User: A methionine at the very start of the target chain lies among the side chains of a designed nanobody. The target is a DUF2188 domain-containing protein from Mycobacteriaceae.

Target sequence: MSRPDINAGAWYLRARPDGSWDVCEPTTGEAYARVTGDPETGELRVSGDPIAGEAGAEAVRRFLRQFVP

Starting nanobody: QVQLVESGGGSVQAGGSLRLSCAASGQTSSITVMGWFRQAPGKEREGVAALIAGSGVAYYADSVKGRFTVSLDNAKNTVYLQMNSLKPEDTALYYCAARDLRSLNVDGKGGKTYWGQGTQVTVSA

The predicted pose of the binder on its target:
């Protein structure tokens, strides 16, 4: 099974080997934040730029909600 | 083609625990999300728990938070649902589901969902 990148429009979430995502500006590819899940609780933690980080966390939540309508 | 086989259902008294397993086989490399749904008699099917492969990111329905834990053994292509502190309200047919997302967009367009046949969980008072 594969870890997905997530295209969130204004941001591109690039999957990392450790299971987190870099929240990247889609034109430059520059990472501004990181989203990490707690494997025991499923809770999301963000680091880096707080605006990019929260947008990244919301994109991850929306990605999962499409699976669980 | 992906096949999903659930196991681990059964009957238990309230307060007990069960662990469900779902083994995926076939073209599993494109599967990005796996999880569990349930349907009780006379009710609509509802999402219980799901996770993004290899990420540790999980969703839980409010009714099961703190009691259920979803996990994935990627080497075995198997998703688990650990169900603790079971209540009679948890009685349902539990389905494994897997999503083949060809599109990486948040809207999920182009993805295909595979379903198992279900495993019965019965919790008596």
């Amino acid at each position: 099974m594969s870890r997905p990148d997530i295209n969130a429009g204004a941001w591109y979430l690039r999957a990392r080997p450790d299971g987190s995502w870099d929240v990247c500006e889609p034109t430059t590819g520059e990472a501004y934040a990181r989203v990490t899940g707690d494997p025991e609780t499923g809770e999301l933690r963000v680091s880096g730029d707080p605006i990019a980080g929260e947008a990244g966390a919301e994109a991850v939540r929306r990605f999962l909600r499409q699976f669980v309508p | 083609q992906v096949q999903l086989v659930e196991s681990g259902g059964g009957s238990v008294q309230a307060g007990g625990s069960l662990r469900l397993s779902c083994a995926a086989s076939g073209q599993t490399s494109s599967i990005t999300v796996m999880g569990w749904f349930r349907q009780a008699p006379g009710k609509e099917r509802e999402g219980v728990a799901a996770l993004i492969a290899g990420s540790g990111v999980a969703y839980y329905a409010d009714s099961v938070k703190g009691r259920f834990t979803v996990s994935l053994d990627n080497a075995k292509n198997t998703v688990y649902l650990q169900m603790n502190s079971l209540k009679p309200e948890d009685t349902a047919l539990y389905y494994c589901a897997a999503r083949d997302l060809r599109s990486l967009n948040v809207d999920g367009k182009g993805g295909k969902t595979y379903w198992g046949q279900g495993t019965q969980v019965t919790v008596s008072a």

How does the starting design sit?

Reply: With each chain numbered sequentially, binder CDR1 and nearby framework surround target Met1, CDR2 covers target Trp21, and CDR3 reaches the helix bearing target Phe63 and Phe67. All structures and outcomes here are computed predictions, untested by experiment. Each mutant is built on and compared with the reference, the best design so far.

User: Assess whether p.Ala50Phe in the binder damages binding.

Reply: It does; predicted binding suffers, and the reference stands. Ala50 in CDR2 rests against target Phe67, while the mutant has no reliable pose. A second ring probably cannot fit there.

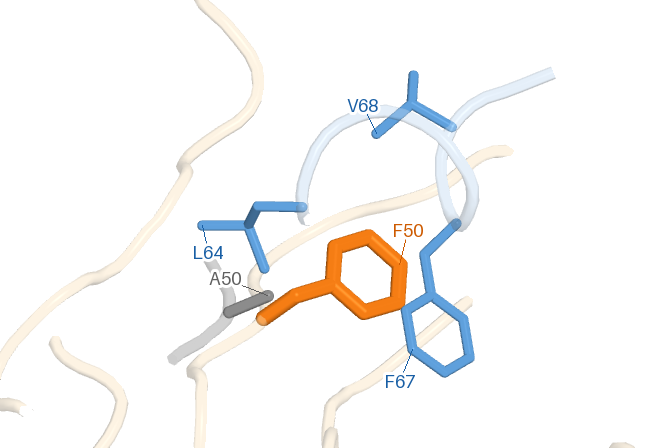
Position 50 in p.Ala50Phe, with the old side chain gray, the new one orange, and target Leu64, Phe67 and Val68 blue. These views use one predicted model apiece and draw its polar contacts as dashes; a bond that most other predictions lack is treated as absent in the text.

User: Does p.Ser29Gly improve affinity?

Reply: No, predicted affinity is steady, so serine stays. This CDR1 residue hydrogen-bonds to target Ser2 through its backbone, which glycine does equally well.

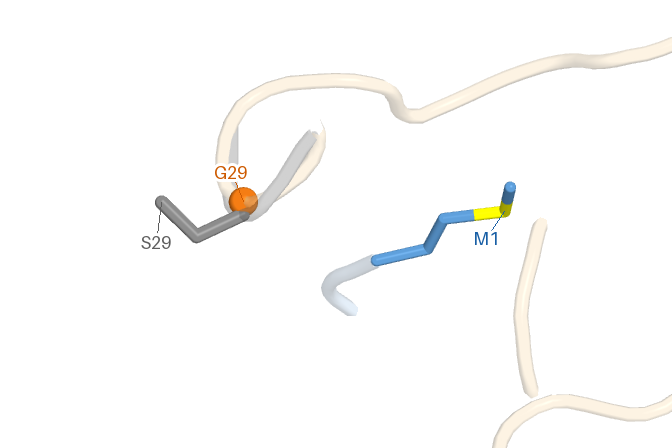
p.Ser29Gly beside target Met1.

User: Tell me whether the p.Gly56Met and p.Gly108Asn mutant gains or loses affinity.

Reply: It gains a great deal of predicted affinity and becomes the reference. In CDR2, Gly56 only grazes the target, whereas Met56 lies against target Gly19, Gly37 and Pro39 and forms a backbone hydrogen bond with Gly19. In CDR3, position 108 loses its backbone bond to target Gln66. Methionine covering that exposed patch is a plausible cause, but neither replacement is tested alone.

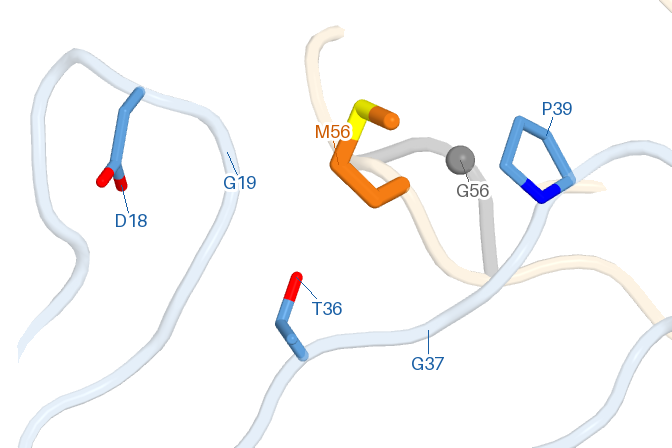
p.Gly56Met with target Gly19, Gly37 and Pro39.

User: Summarise the binding consequence of p.Ser29Trp with p.Met34Trp.

Reply: Greatly reduced binding is predicted, and both are dropped. In the reference, Ser29 bonds to target Ser2 and Met34 touches target Met1; the mutant finds no dependable pose. Either large ring could crowd CDR1 around the target's first residues.

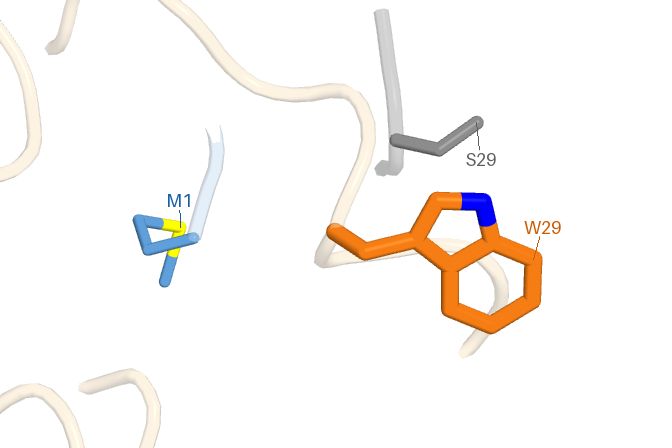
p.Ser29Trp near target Met1.

User: Assess whether p.Ala58Gln with p.Tyr59Leu damages binding.

Reply: It does; predicted binding suffers badly, and neither is kept. These CDR2 residues meet target Pro39 and Val68 respectively. With a longer polar chain at one and no ring at the other, the complex cannot be placed reliably, and their separate effects are unclear.

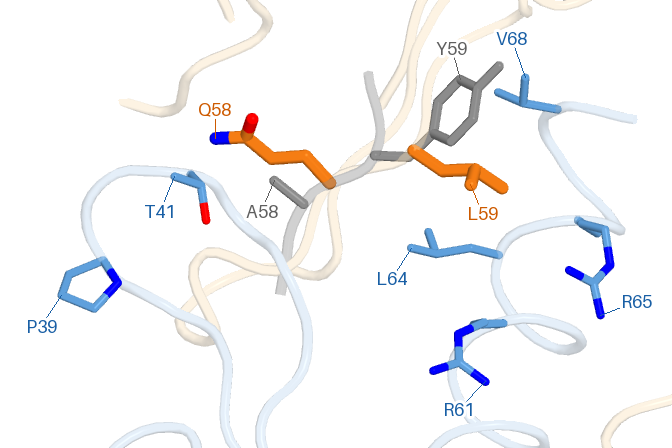
p.Ala58Gln and p.Tyr59Leu with target Pro39, Leu64 and Val68.

User: Does p.Ala97Trp with p.Ser103His improve affinity?

Reply: No, predicted affinity holds level, and the reference stays. In CDR3, Trp97 keeps alanine's contact with target Phe67 and adds Val68, but binder Phe37 and Ala50 lose Phe67. His103 gives up serine's hydrogen bond to the backbone of target Asp5. Gains and losses may cancel.

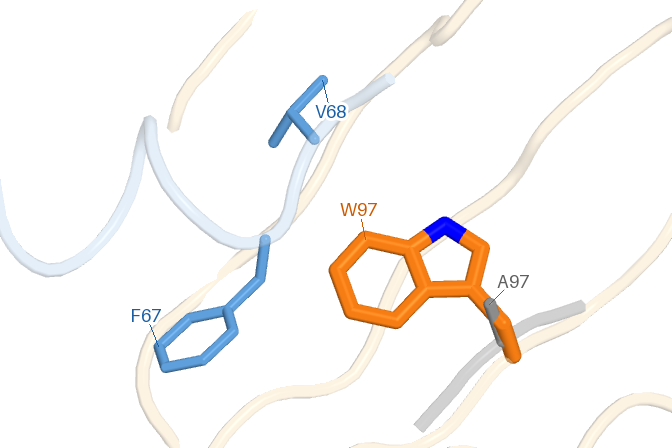
p.Ala97Trp against target Phe67 and Val68.

User: Tell me whether p.Ser29Thr gains or loses affinity.

Reply: Neither; predicted affinity is essentially unchanged, so it is not adopted. Threonine keeps the bond to target Ser2, as glycine does, suggesting that the backbone does the work here.

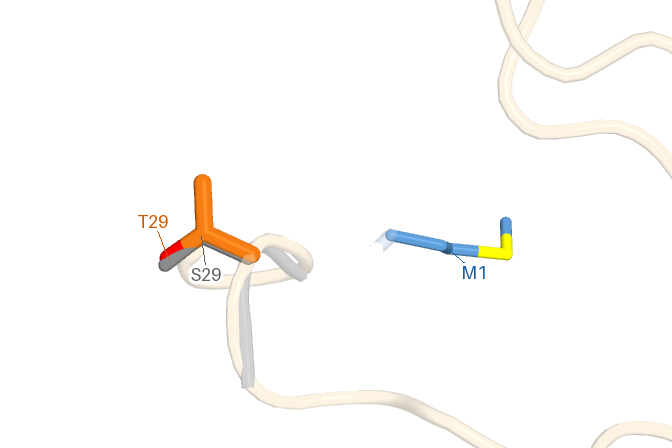
p.Ser29Thr beside target Met1.

User: Summarise the consequence of p.Thr28Asn with p.Gly54Pro.

Reply: Sharply reduced binding is predicted, and both are discarded. Thr28 in CDR1 merely brushes target Met1, as Gly54 in CDR2 does target Arg3 and Gly19, yet the mutant has no credible pose. Proline's rigid backbone may distort CDR2, though asparagine could contribute.

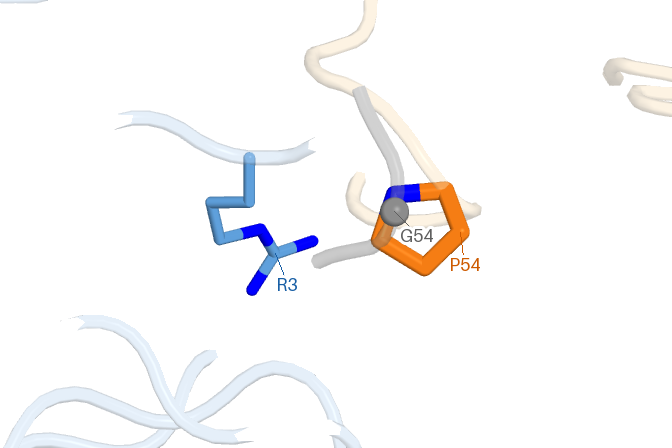
p.Gly54Pro near target Arg3.

User: Assess whether p.Met34Val damages binding.

Reply: It doesn't; predicted binding improves, making this the reference. Valine still touches target Met1, and binder Ala53 and Asn74 now pack against that methionine while Asn77 lets go. The shorter hydrophobic side chain may let Met1 settle more snugly.

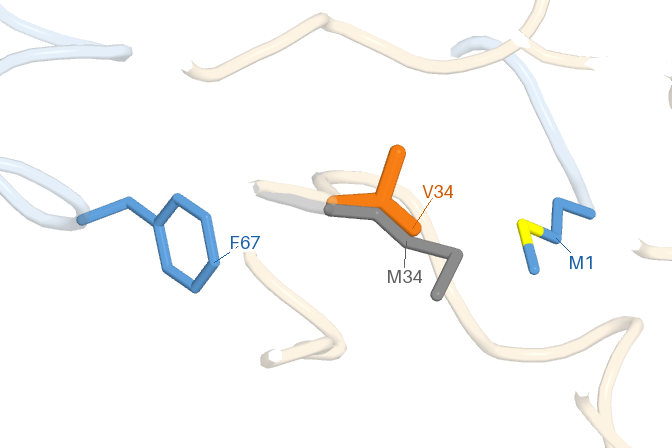
p.Met34Val with target Met1 and Phe67.

User: Does p.Thr28Ile improve affinity?

Reply: No, predicted affinity is about the same, and threonine stays. Both residues only skim target Met1, so extra hydrophobicity probably has little to cover. Binder Ala53 and Asn74 lose their Met1 contacts without evident cost.

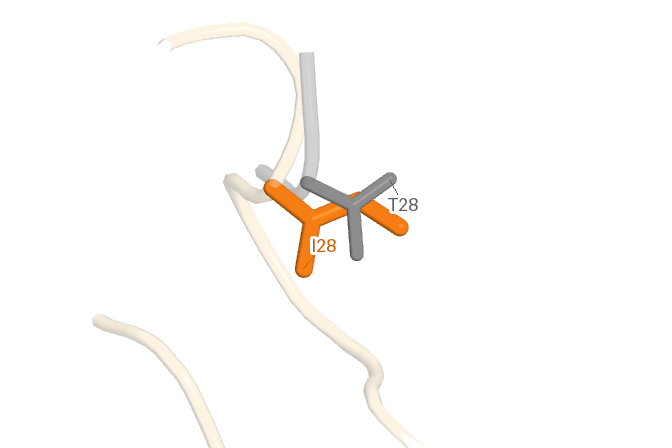
p.Thr28Ile, with no target residue near enough to draw.

User: Tell me whether p.Ser55Tyr gains or loses affinity.

Reply: It loses much of its predicted affinity and is set aside. Ser55 in CDR2 nestles against target Arg3, Gly19 and Trp21. Tyrosine yields no reliable pose, probably because its ring overfills that space.

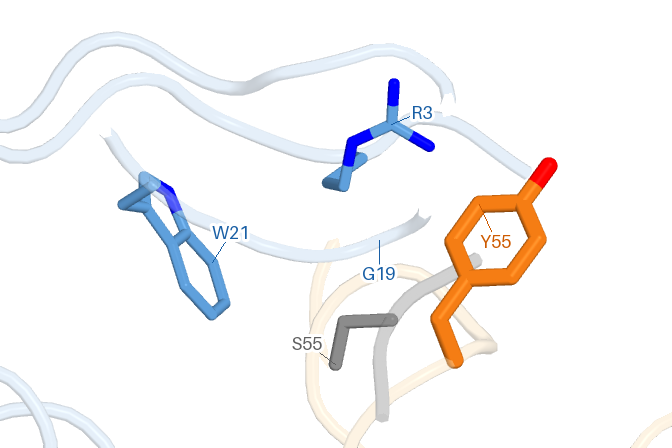
p.Ser55Tyr laid onto the reference pose, with target Arg3, Gly19 and Trp21.

User: Summarise the consequence of p.Val34Met with p.Leu104Gly.

Reply: Reduced binding is predicted, so the reference holds. Met34 still touches target Met1 but undoes an earlier gain. In CDR3, Leu104 lies against target Ala8, Arg62 and Phe63; glycine trades that packing for a backbone hydrogen bond with target Asn7. Both replacements may contribute.

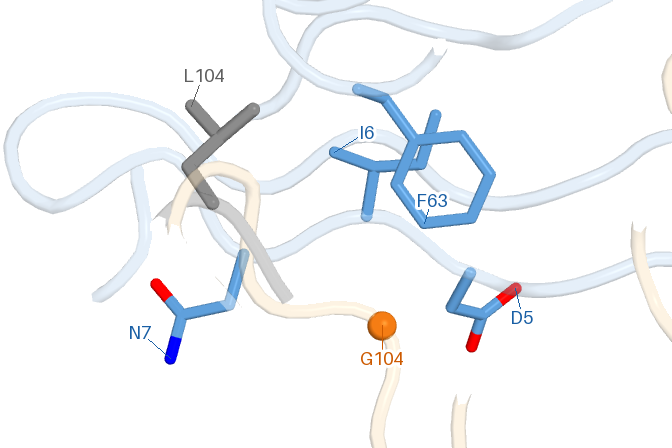
p.Leu104Gly with the reference laid onto the new pose, near target Asp5, Asn7 and Phe63.

User: Assess whether p.Ile52Met damages binding.

Reply: It does; predicted binding suffers heavily, and isoleucine stays. Ile52 in CDR2 sits among target Pro4, Trp21, Phe63 and Leu64. Methionine misses Pro4, and binder Ser55 and Val57 lose Trp21. This hydrophobic pocket seems to need a compact, branched shape as well as a nonpolar surface.

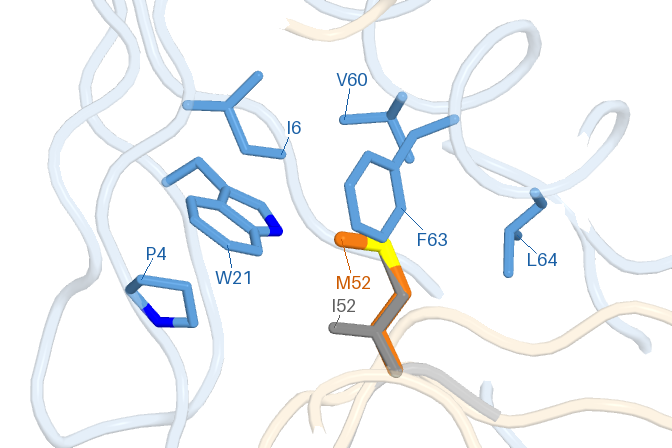
p.Ile52Met among target Pro4, Trp21, Phe63 and Leu64.

User: Does p.Leu104Ile improve affinity?

Reply: No, predicted affinity drops, and leucine is retained. Isoleucine leaves target Ala8, Arg62 and Phe63 for Asp5, Asn7 and Tyr12. Like glycine, it gains the backbone bond with target Asn7, which apparently cannot make up for losing contact with the helix.

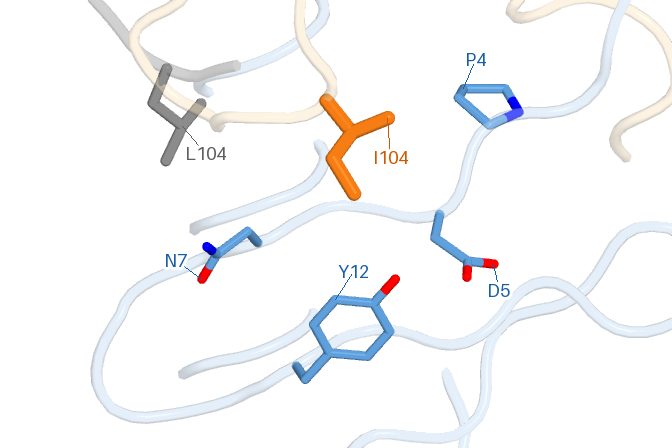
p.Leu104Ile with the reference laid onto the new pose, near target Asp5, Asn7 and Tyr12.

User: Tell me whether p.Ala53Thr gains or loses affinity.

Reply: It gains predicted affinity and becomes the reference. Threonine in CDR2 keeps alanine's contact with target Met1 and adds a hydrogen bond to the backbone of target Ser2. Binder Ile31 also gains a bond to Ser2, though Ser29 and Gly54 lose theirs to the target. A methyl paired with a hydroxyl seems to suit a nonpolar side chain beside exposed backbone.

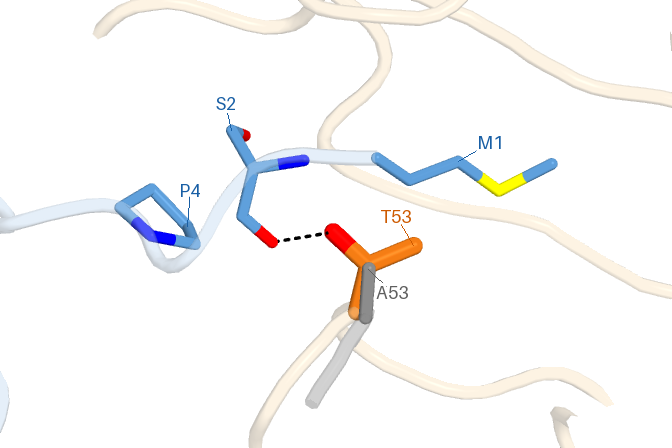
p.Ala53Thr with target Met1, Ser2 and Pro4.

User: Summarise the consequence of p.Ile52His.

Reply: Much weaker binding is predicted, and it is not kept. Isoleucine fills the pocket of target Pro4, Trp21, Phe63 and Leu64, while histidine gives no trustworthy pose. A flat, polar ring likely mismatches it in both shape and chemistry.

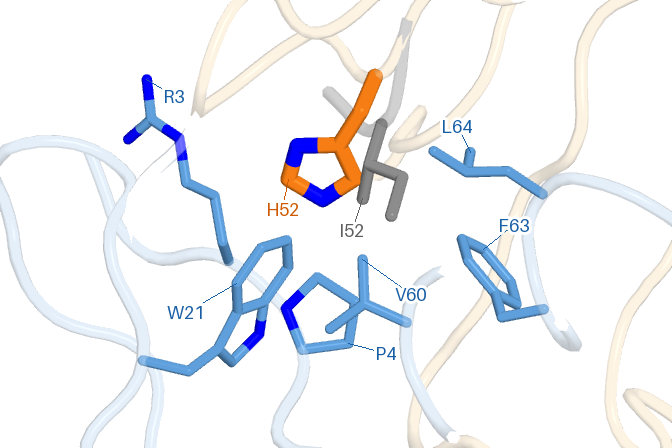
p.Ile52His among target Pro4, Trp21, Phe63 and Leu64.

User: Assess whether p.Gly54His damages binding.

Reply: It does; predicted binding suffers severely, so glycine remains. Gly54 only grazes target Ser2, Arg3 and Gly19, yet histidine leaves no reliable pose, like the mutant carrying proline. The loop may need glycine's flexibility or its small size.

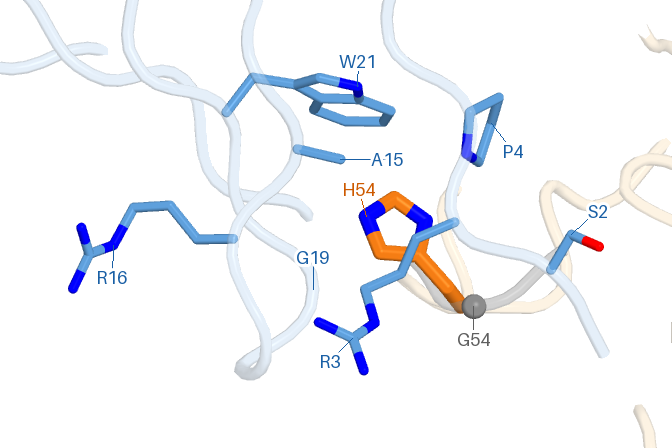
p.Gly54His near target Ser2, Arg3 and Gly19.

User: Does p.Ala58Gln alone improve affinity?

Reply: No, predicted affinity falls steeply, and alanine stays. Glutamine exchanges target Pro39 for packing and a backbone bond with target Gly42. Binder Met56 loses target Gly19, and Tyr60 its bond to target Pro39, so the longer side chain appears to displace this edge of CDR2.

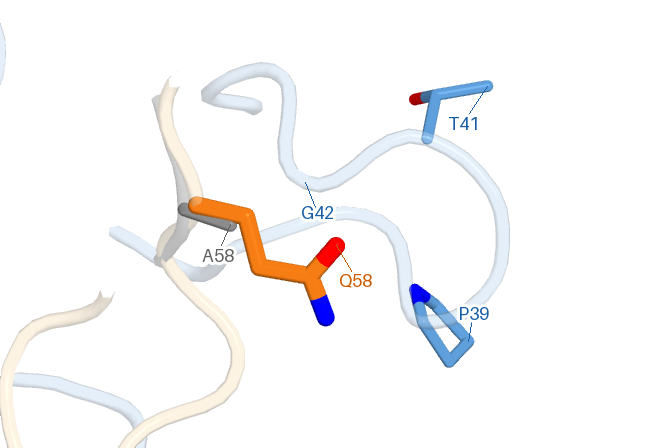
p.Ala58Gln with target Pro39, Thr41 and Gly42.

User: Which design comes out best, and what does this target want?

Reply: The best carries p.Met34Val, p.Ala53Thr, p.Gly56Met and p.Gly108Asn. It has a confidently modelled interface, in which Asn108 now hydrogen-bonds to target Gln66, and is predicted to bind far better than the start.

Best design: QVQLVESGGGSVQAGGSLRLSCAASGQTSSITVVGWFRQAPGKEREGVAALITGSMVAYYADSVKGRFTVSLDNAKNTVYLQMNSLKPEDTALYYCAARDLRSLNVDNKGGKTYWGQGTQVTVSA

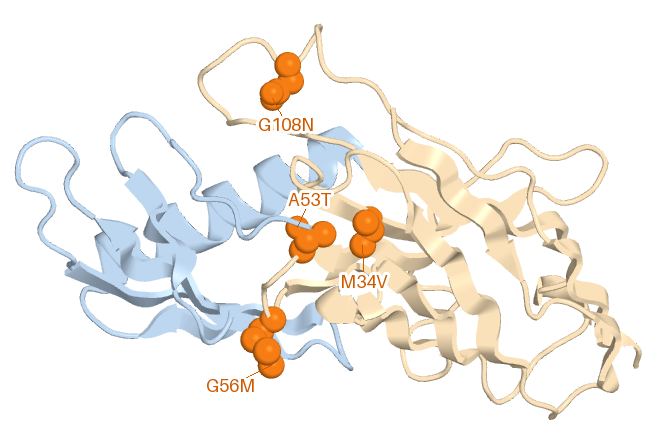
The whole complex, with the target pale blue, the binder pale orange and side chains differing from the start as orange spheres.

The predictions favor closely fitted hydrophobic side chains on the binder: Ile52 in the pocket beside target Trp21, Leu104 against target Phe63, and short Val34 against target Met1. They favor Thr53 for bonding to the backbone of target Ser2, and Met56 over target Gly19 and Pro39, though its gain comes jointly with Asn108.

They also favor keeping binder Ala50, Gly54, Ser55 and Ala58 small, while position 28 accepts isoleucine and position 29 glycine or threonine. They argue against rings at 50, 54 and 55, glutamine at 58, and even the similar-looking replacements of methionine at 52 and isoleucine at 104.